Editing a minibinder against TsaE

The starting design is a 64-residue minibinder that lays its first strand alongside a strand of its target, the tRNA threonylcarbamoyladenosine biosynthesis protein TsaE from an Alphaproteobacteria bacterium. Nothing here is measured in a lab: the structures and the effect of each edit are computed predictions.

The target sequence: MKHISDNEKDTSRIAAALAEDLQPGNVLLLHGTLGMGKTVFARALIRALTNQHDIDVPSPTFTLVQLYDGLTCPIYHYDLYRIEHPDEIFELGWDDALADGITIVEWPDRLGPYKPPLSLDITLSNADNDPNKREILIEKNA

The starting binder: SNPGQRVLAYMRLPDKFGEPYFAKIYEQKGEVKLEFSEKAKKREDIMEEFREAFEEFAERLRRR

Co-folded model of the target and the binder:
């Protein structure tokens, strides 16, 4: 499903709506180049899934994983930009995330062979040559 | 993964000429614990960076 987002508020609204369909075991892979709004999308998901709408979810320059207490299950937010080898994810609680939580992954190509067999792939890209507009593609992949 | 631990947060800071510094927050046997790389413990500036970076997370834990 494709959406056009005019600004960060629209991006957050689209993410919050998606959060209503999520359940434990779901893995969301956030694709897009630097600055496309992956962290804005992740923040909106986390705020909706925790019902804490003032939570600060930083853009994790050096934070590789952070856990949030969701209403129904743990929420794991991974930013894999700085990992050097896919095997490193197992030091970051990957097995626990897949077993009992909702997992949100920025820079998912860094997963290599460990990409889960089922995922929601969200792709954020430029739209209409407008620096504020995004195309958000949501695909369920098996 | 380490048996009996649940990773709550993990951060890495670069070291230009060596292995990165790391900090890990994890839960084990119902207790929240902090682990830092040994080289980070010798650098108060690095330790302060880690404390600042995890401040929001630590506040959430206290509100539980």
């Amino acid at each position: 499903m494709k959406h056009i987002s005019d600004n960060e508020k629209d991006t957050s609204r689209i993410a919050a709506a998606l959060a209503e369909d999520l359940q434990p075991g779901n893995v969301l892979l956030l694709h897009g180049t630097l600055g496309m709004g992956k962290t804005v999308f992740a923040r909106a998901l986390i705020r909706a899934l925790t019902n804490q709408h003032d939570i600060d979810v930083p853009s994790p320059t050096f934070t590789l994983v952070q856990l949030y207490d969701g209403l129904t299950c743990p929420i794991y937010h991974y930013d894999l930009y700085r990992i050097e080898h896919p095997d490193e994810i197992f030091e970051l609680g990957w097995d626990d995330a897949l077993a009992d939580g909702i997992t949100i992954v920025e820079w998912p190509d860094r997963l290599g062979p460990y990409k889960p067999p089922l995922s929601l792939d969200i792709t954020l890209s430029n739209a209409d040559n407008d620096p504020n507009k995004r195309e958000i593609l949501i695909e369920k992949n098996a | 993964s380490n048996p009996g631990q649940r990773v709550l947060a993990y951060m890495r800071l670069p070291d230009k000429f060596g292995e990165p510094y790391f900090a890990k927050i994890y839960e084990q046997k119902g207790e929240v614990k902090l682990e830092f790389s040994e080289k980070a413990k010798k650098r108060e500036d690095i330790m302060e960076e880690f404390r600042e970076a995890f401040e929001e997370f630590a506040e959430r834990l206290r509100r539980r």

Binder residues L8, Y10 and R12 form backbone hydrogen bonds with the target stretch from F62 to L67. The side chains of Y10, M11, R12 and L13 rest against the target, and F57, on the binder's second helix, meets target Q66. Each step edits the best binder so far, called the parent sequence.

The first step is R6->K + Y10->L, both on the first strand. R6 has no steady partner, while Y10 lies against target V65 and L92. The pair is predicted to impair binding severely and is dropped. The variant cannot be placed reliably on the target, so there are no new contacts to read. Losing the broad aromatic ring is a plausible cause, but the two edits cannot be separated.

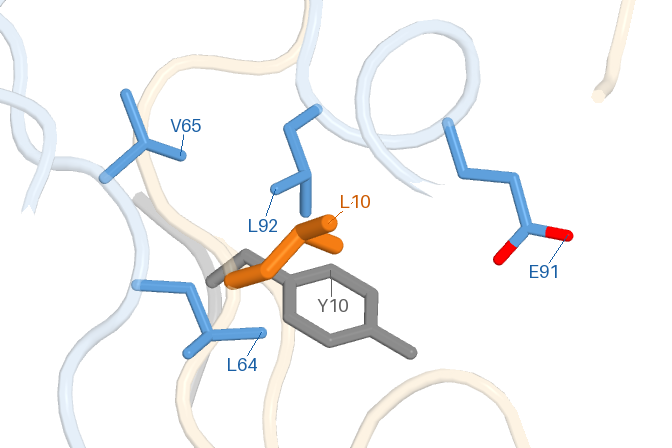
Y10->L is overlaid on the parent's pose, with the old side chain gray, the new one orange, and target L64, V65, E91 and L92 blue. Throughout, dashed lines are the polar contacts of just the one model drawn; a bond that most other predictions lack is treated as absent in the text.

Next comes L8->A + R12->K. L8 pairs with target L67 through its backbone, and R12 touches target L64 and forms a salt bridge with E88. Predicted binding is about the same, and the parent sequence stays. A8 keeps the backbone bond, while K12 keeps the bridge and adds a hydrogen bond to the backbone of target R82. Both replacements probably preserve what matters here, the strand pairing and a positive charge.

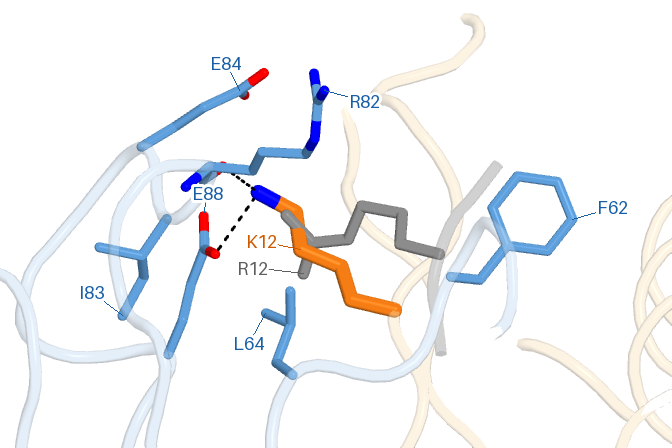
R12->K is shown with target F62, L64, R82, I83, E84 and E88.

S1->G + A9->E changes the binder's free first residue and a strand alanine that grazes target V65 and Q66. This leaves predicted binding essentially unchanged, and neither edit is kept. G1 makes a backbone hydrogen bond to target D96, and E9 hydrogen bonds to target T63 and Q66. Such polar bonds may only repay the cost of taking those groups out of water.

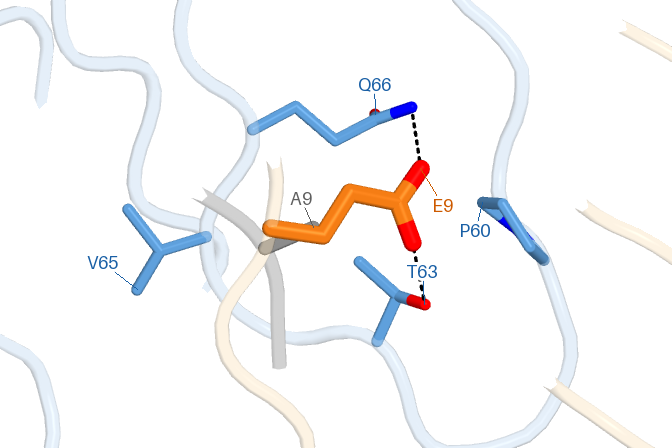
A9->E appears beside target P60, T63, V65 and Q66.

A9->V alters the same lightly engaged alanine on its own. The result is a poorer predicted binder, so alanine stays. V9 does sit against target Q66, and valine usually suits a strand, so the contacts do not explain the loss. Its branching close to the backbone may fit this spot awkwardly.

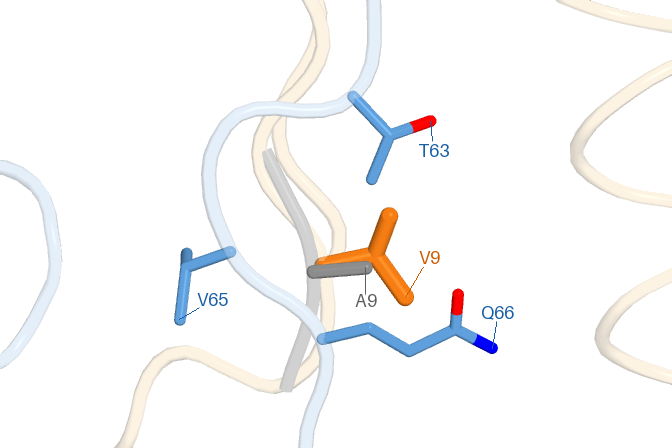
A9->V is drawn with target T63, V65 and Q66.

In R6->K + M11->F, the unengaged arginine changes along with a methionine that rests on target F62 and T63. Predicted binding is greatly impaired, and both edits are discarded. No dependable arrangement of the complex emerges. A rigid ring might not fit where flexible methionine does, though the lysine could share the blame.

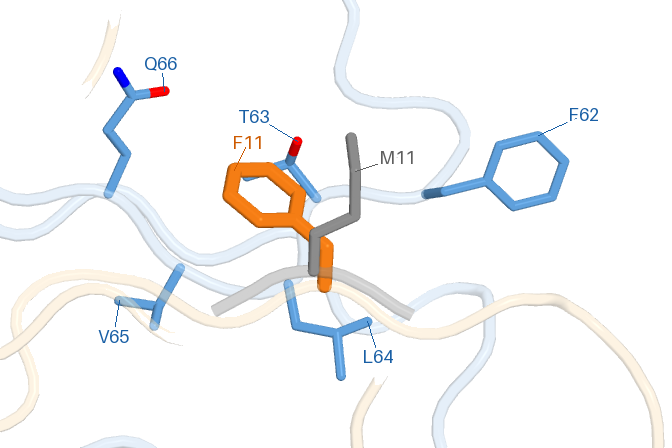
M11->F is overlaid on the parent's pose beside target F62 through Q66.

S1->A + A9->G returns to the free serine and the alanine near target V65 and Q66. The variant is neither a better nor a poorer predicted binder, and the parent sequence holds. A1 finds no partner, and G9 only brushes target V65, Q66 and L67. The methyl group at position 9 seems to contribute little.

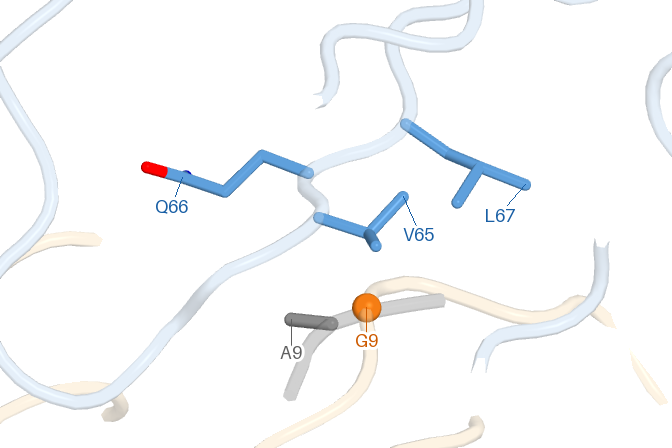
A9->G is shown near target V65, Q66 and L67.

L13->G removes a first-strand side chain that leans on target F62. This is predicted to impair binding, and leucine is retained. G13 hardly reaches the ring. The likely cost is lost hydrophobic contact, perhaps together with a more flexible strand.

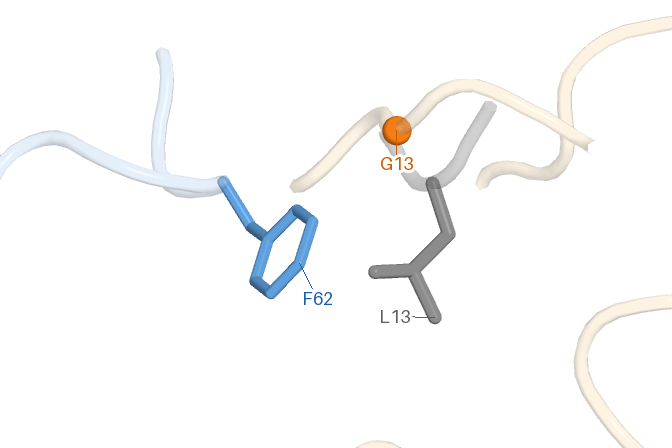
L13->G appears next to target F62.

L13->Q + R64->K replaces that same partner of target F62, along with the binder's terminal arginine, which has no lasting contact. The variant is a far poorer predicted binder and is set aside. Its position on the target is too uncertain to interpret. A polar amide probably suits the aromatic ring less well than leucine does, but its effect is not isolated.

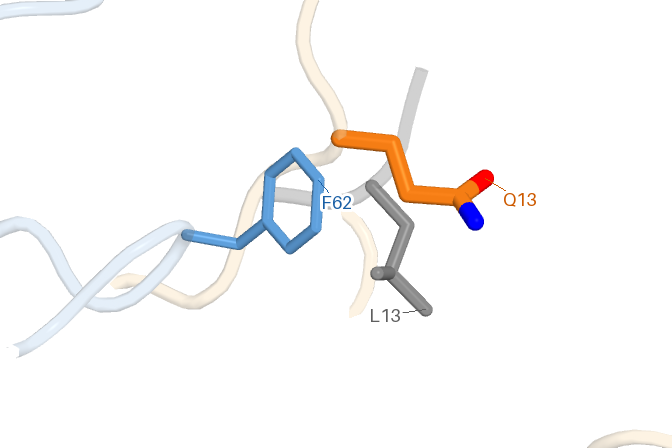
L13->Q is overlaid on the parent's pose beside target F62.

The next step is R12->W + R60->E. R12 holds the salt bridge to target E88, while R60, on the second helix, just skims target Q66. Together the edits are predicted to improve binding greatly, and the variant becomes the parent sequence. W12 spreads across target L64, R82, I83, E84 and E88, and hydrogen bonds to E88. On the helix, E60 meets target P58 and E56 gains a hydrogen bond to target T61. This step alone cannot say which edit is responsible.

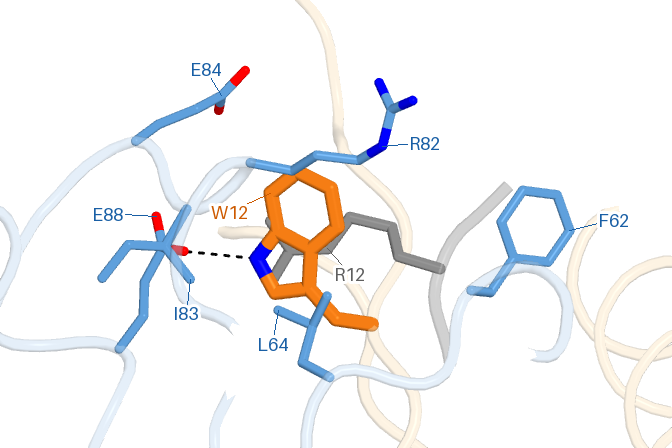
R12->W is drawn among target F62, L64, R82, I83, E84 and E88.

W12->R exchanges that wide contact with target L64 and its neighbors for the original arginine, leaving E60 in place. This gives a better predicted binder still, and it is carried forward. R12 now forms salt bridges with both target E84 and E88 and bonds to the backbone of R82, so a positive charge appears to suit this acidic patch better than a large ring.

The parent sequence now differs from the start only by R60->E, which therefore earns the credit for the gain. Its light contact with target P58 hardly explains so large an effect, although reversing the charge may help the helix settle against the target.

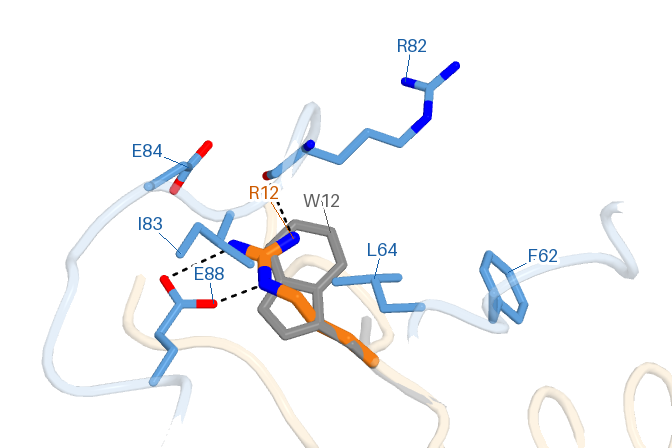
W12->R is shown with target F62, L64, R82, I83, E84 and E88.

Y10->R + E60->F follows. By now Y10 contacts target V65, L67, L92 and G93, and E60 sits at the edge of target P58. The combination is predicted to impair binding sharply and is not kept. With no trustworthy placement of the binder, the cause stays open: one edit puts a charge on a mostly nonpolar patch, and the other removes a helpful glutamate.

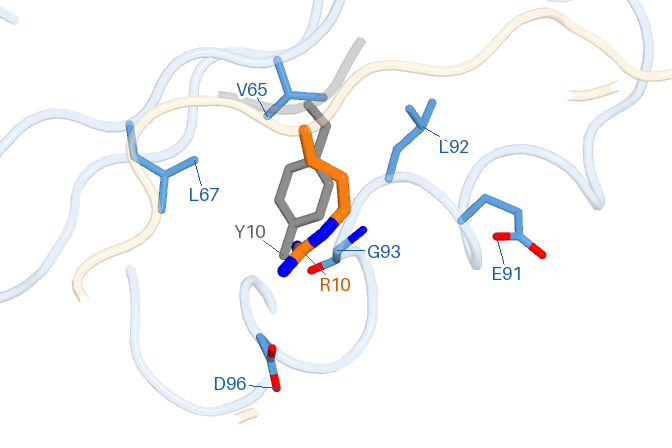
Y10->R is overlaid on the parent's pose near target V65, L67, E91, L92, G93 and D96.

Y10->R + R12->K changes the same tyrosine together with the arginine that bridges target E84 and E88. A much poorer predicted binder results, and the parent sequence stands. R10 keeps its backbone bonds but loses target L67, K12 loses the bridge to target E84, and the binder's A53 and E56 lose contacts with target T61. Since lysine was tolerated earlier, suspicion falls mainly on the missing tyrosine, though that comparison comes from a different parent.

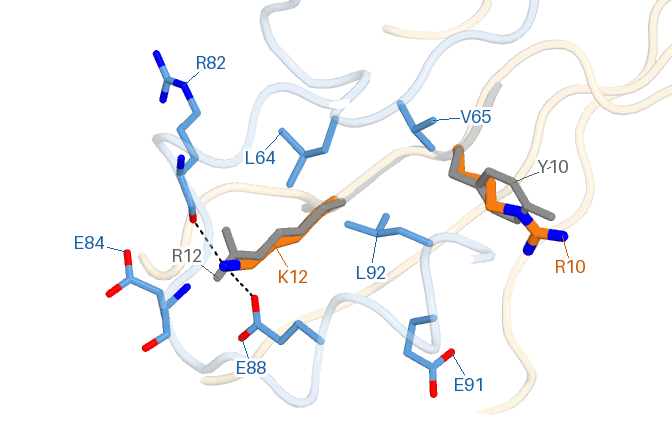
Y10->R + R12->K is drawn with target L64, V65, R82, E84, E88, E91 and L92.

R12->E + L13->V edits the arginine at the acidic patch and the leucine on target F62. Binding is predicted to be heavily impaired, so neither survives. The variant has no well-defined bound position. A glutamate facing target E84 and E88 would be expected to repel them, and the shorter valine may also cover the ring less well.

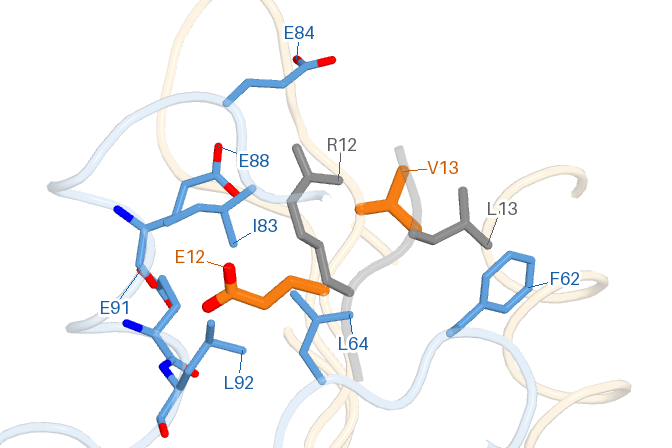
R12->E + L13->V is overlaid on the parent's pose near target residues including F62, L64, E84 and E88.

V7->P + F17->Y changes a first-strand valine that touches target L67 and a loop phenylalanine with no steady target contact. The pair is predicted to improve binding, and both edits enter the parent sequence. P7 still touches target L67, Y17 remains unengaged, and the binder's A9 and F57 lose contact with target Q66 and P60, respectively. These contacts do not explain the gain. Proline may stiffen the backbone in a useful shape, but neither edit is tested alone.

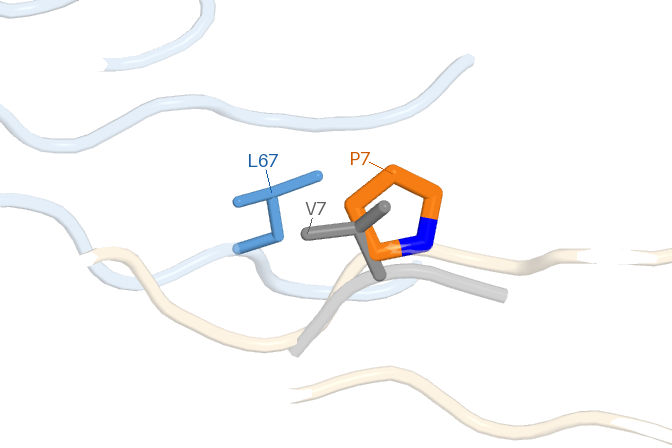
V7->P appears beside target L67.

R6->K now comes by itself, in a parent sequence where R6 forms a salt bridge with target D69. Lysine makes for a poorer predicted binder, and arginine stays. K6 retains the bridge, so charge alone does not account for the difference. Arginine's longer reach and broader charged group may offer better geometry. This edit could also have contributed to the two earlier losses that included it.

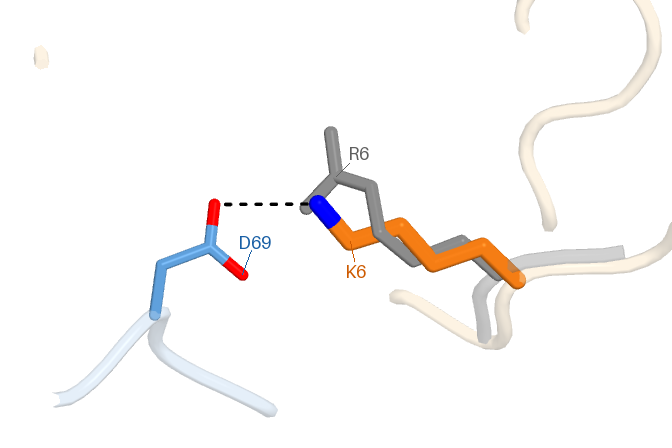
R6->K is shown with target D69.

In P7->A + F22->L, the proline lies against target L67, and the phenylalanine, on the binder's second strand, covers target E88, E91 and L92. The edits are predicted to impair binding by a wide margin and are dropped. A7 scarcely reaches target L67, and L22 keeps only target E91. Both smaller side chains give up packing, so either or both could be responsible.

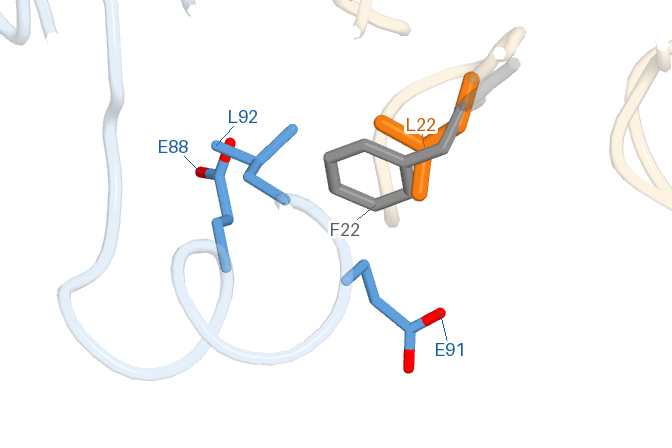
F22->L is drawn against target E88, E91 and L92.

K39->A + A53->G alters a first-helix lysine with no regular target partner and a second-helix alanine nestled against target T61 and F62. This is a far poorer predicted binder, and the parent sequence is unchanged. A39 is also unengaged, while G53 makes only faint contact. Glycine removes a close-fitting methyl group and tends to destabilize helices, making it the likelier cause, though not a proven one.

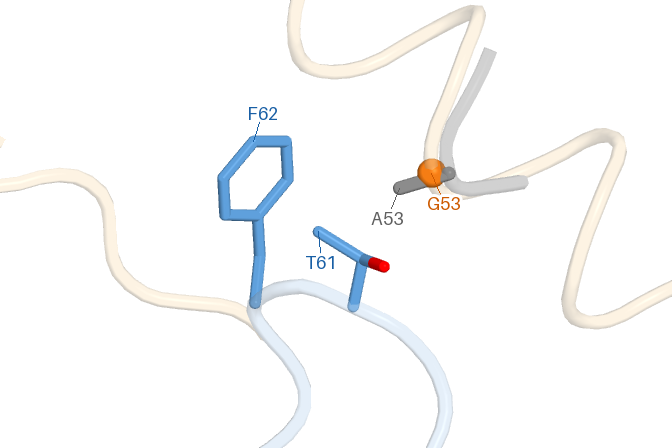
A53->G appears with target T61 and F62.

E56->K reverses the charge of a second-helix residue that touches target P60 and hydrogen bonds to both the backbone and side chain of target T61. The edit is predicted to impair binding and is not adopted. K56 has no stable contact, and the binder's A53 also loses target T61. Lysine cannot accept hydrogen bonds as glutamate does, which probably loosens this part of the helix from the target.

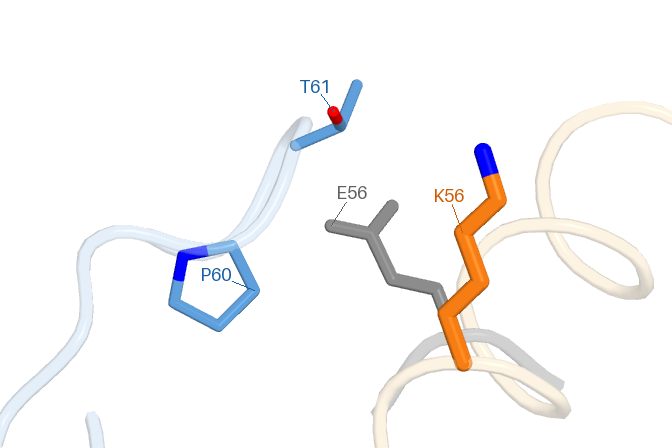
E56->K is shown beside target P60 and T61.

The best design overall carries V7->P + F17->Y + R60->E and is a far better predicted binder than the start, with a confidently modelled interface.

Its sequence: SNPGQRPLAYMRLPDKYGEPYFAKIYEQKGEVKLEFSEKAKKREDIMEEFREAFEEFAEELRRR

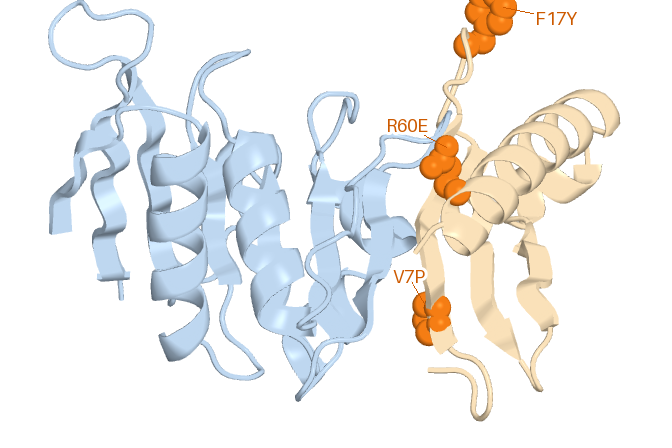
The whole final complex shows the target in pale blue and the binder in pale orange, with the changed side chains P7, Y17 and E60 as orange spheres.

For this target, the predictions favor a binder strand paired with the backbone from target F62 to L67 and supported by nonpolar side chains. Tyrosine at binder position 10 covers target V65, L67 and L92, methionine at 11 and leucine at 13 meet target F62, and phenylalanine at 22 spans target E88, E91 and L92. Proline at 7, introduced with tyrosine at 17, is favored beside target L67. Apart from leucine 13, these preferences rest on paired edits. Arginine is the preferred residue at 12, facing target E84 and E88, and at 6, facing target D69. On the second helix, the predictions favor glutamate at 60 near target P58, glutamate at 56 to bond with target T61, and probably alanine at 53.

The changes to avoid, by the same predictions, are shrinking the packed side chains, putting polar or charged groups at binder positions 10 and 13, and placing an acid at 12, valine at 9 or a positive charge at 56 or 60. Extra contacts are no guarantee of better predicted binding, and when two edits arrive together, the one with the more striking contacts may not be the one that helps.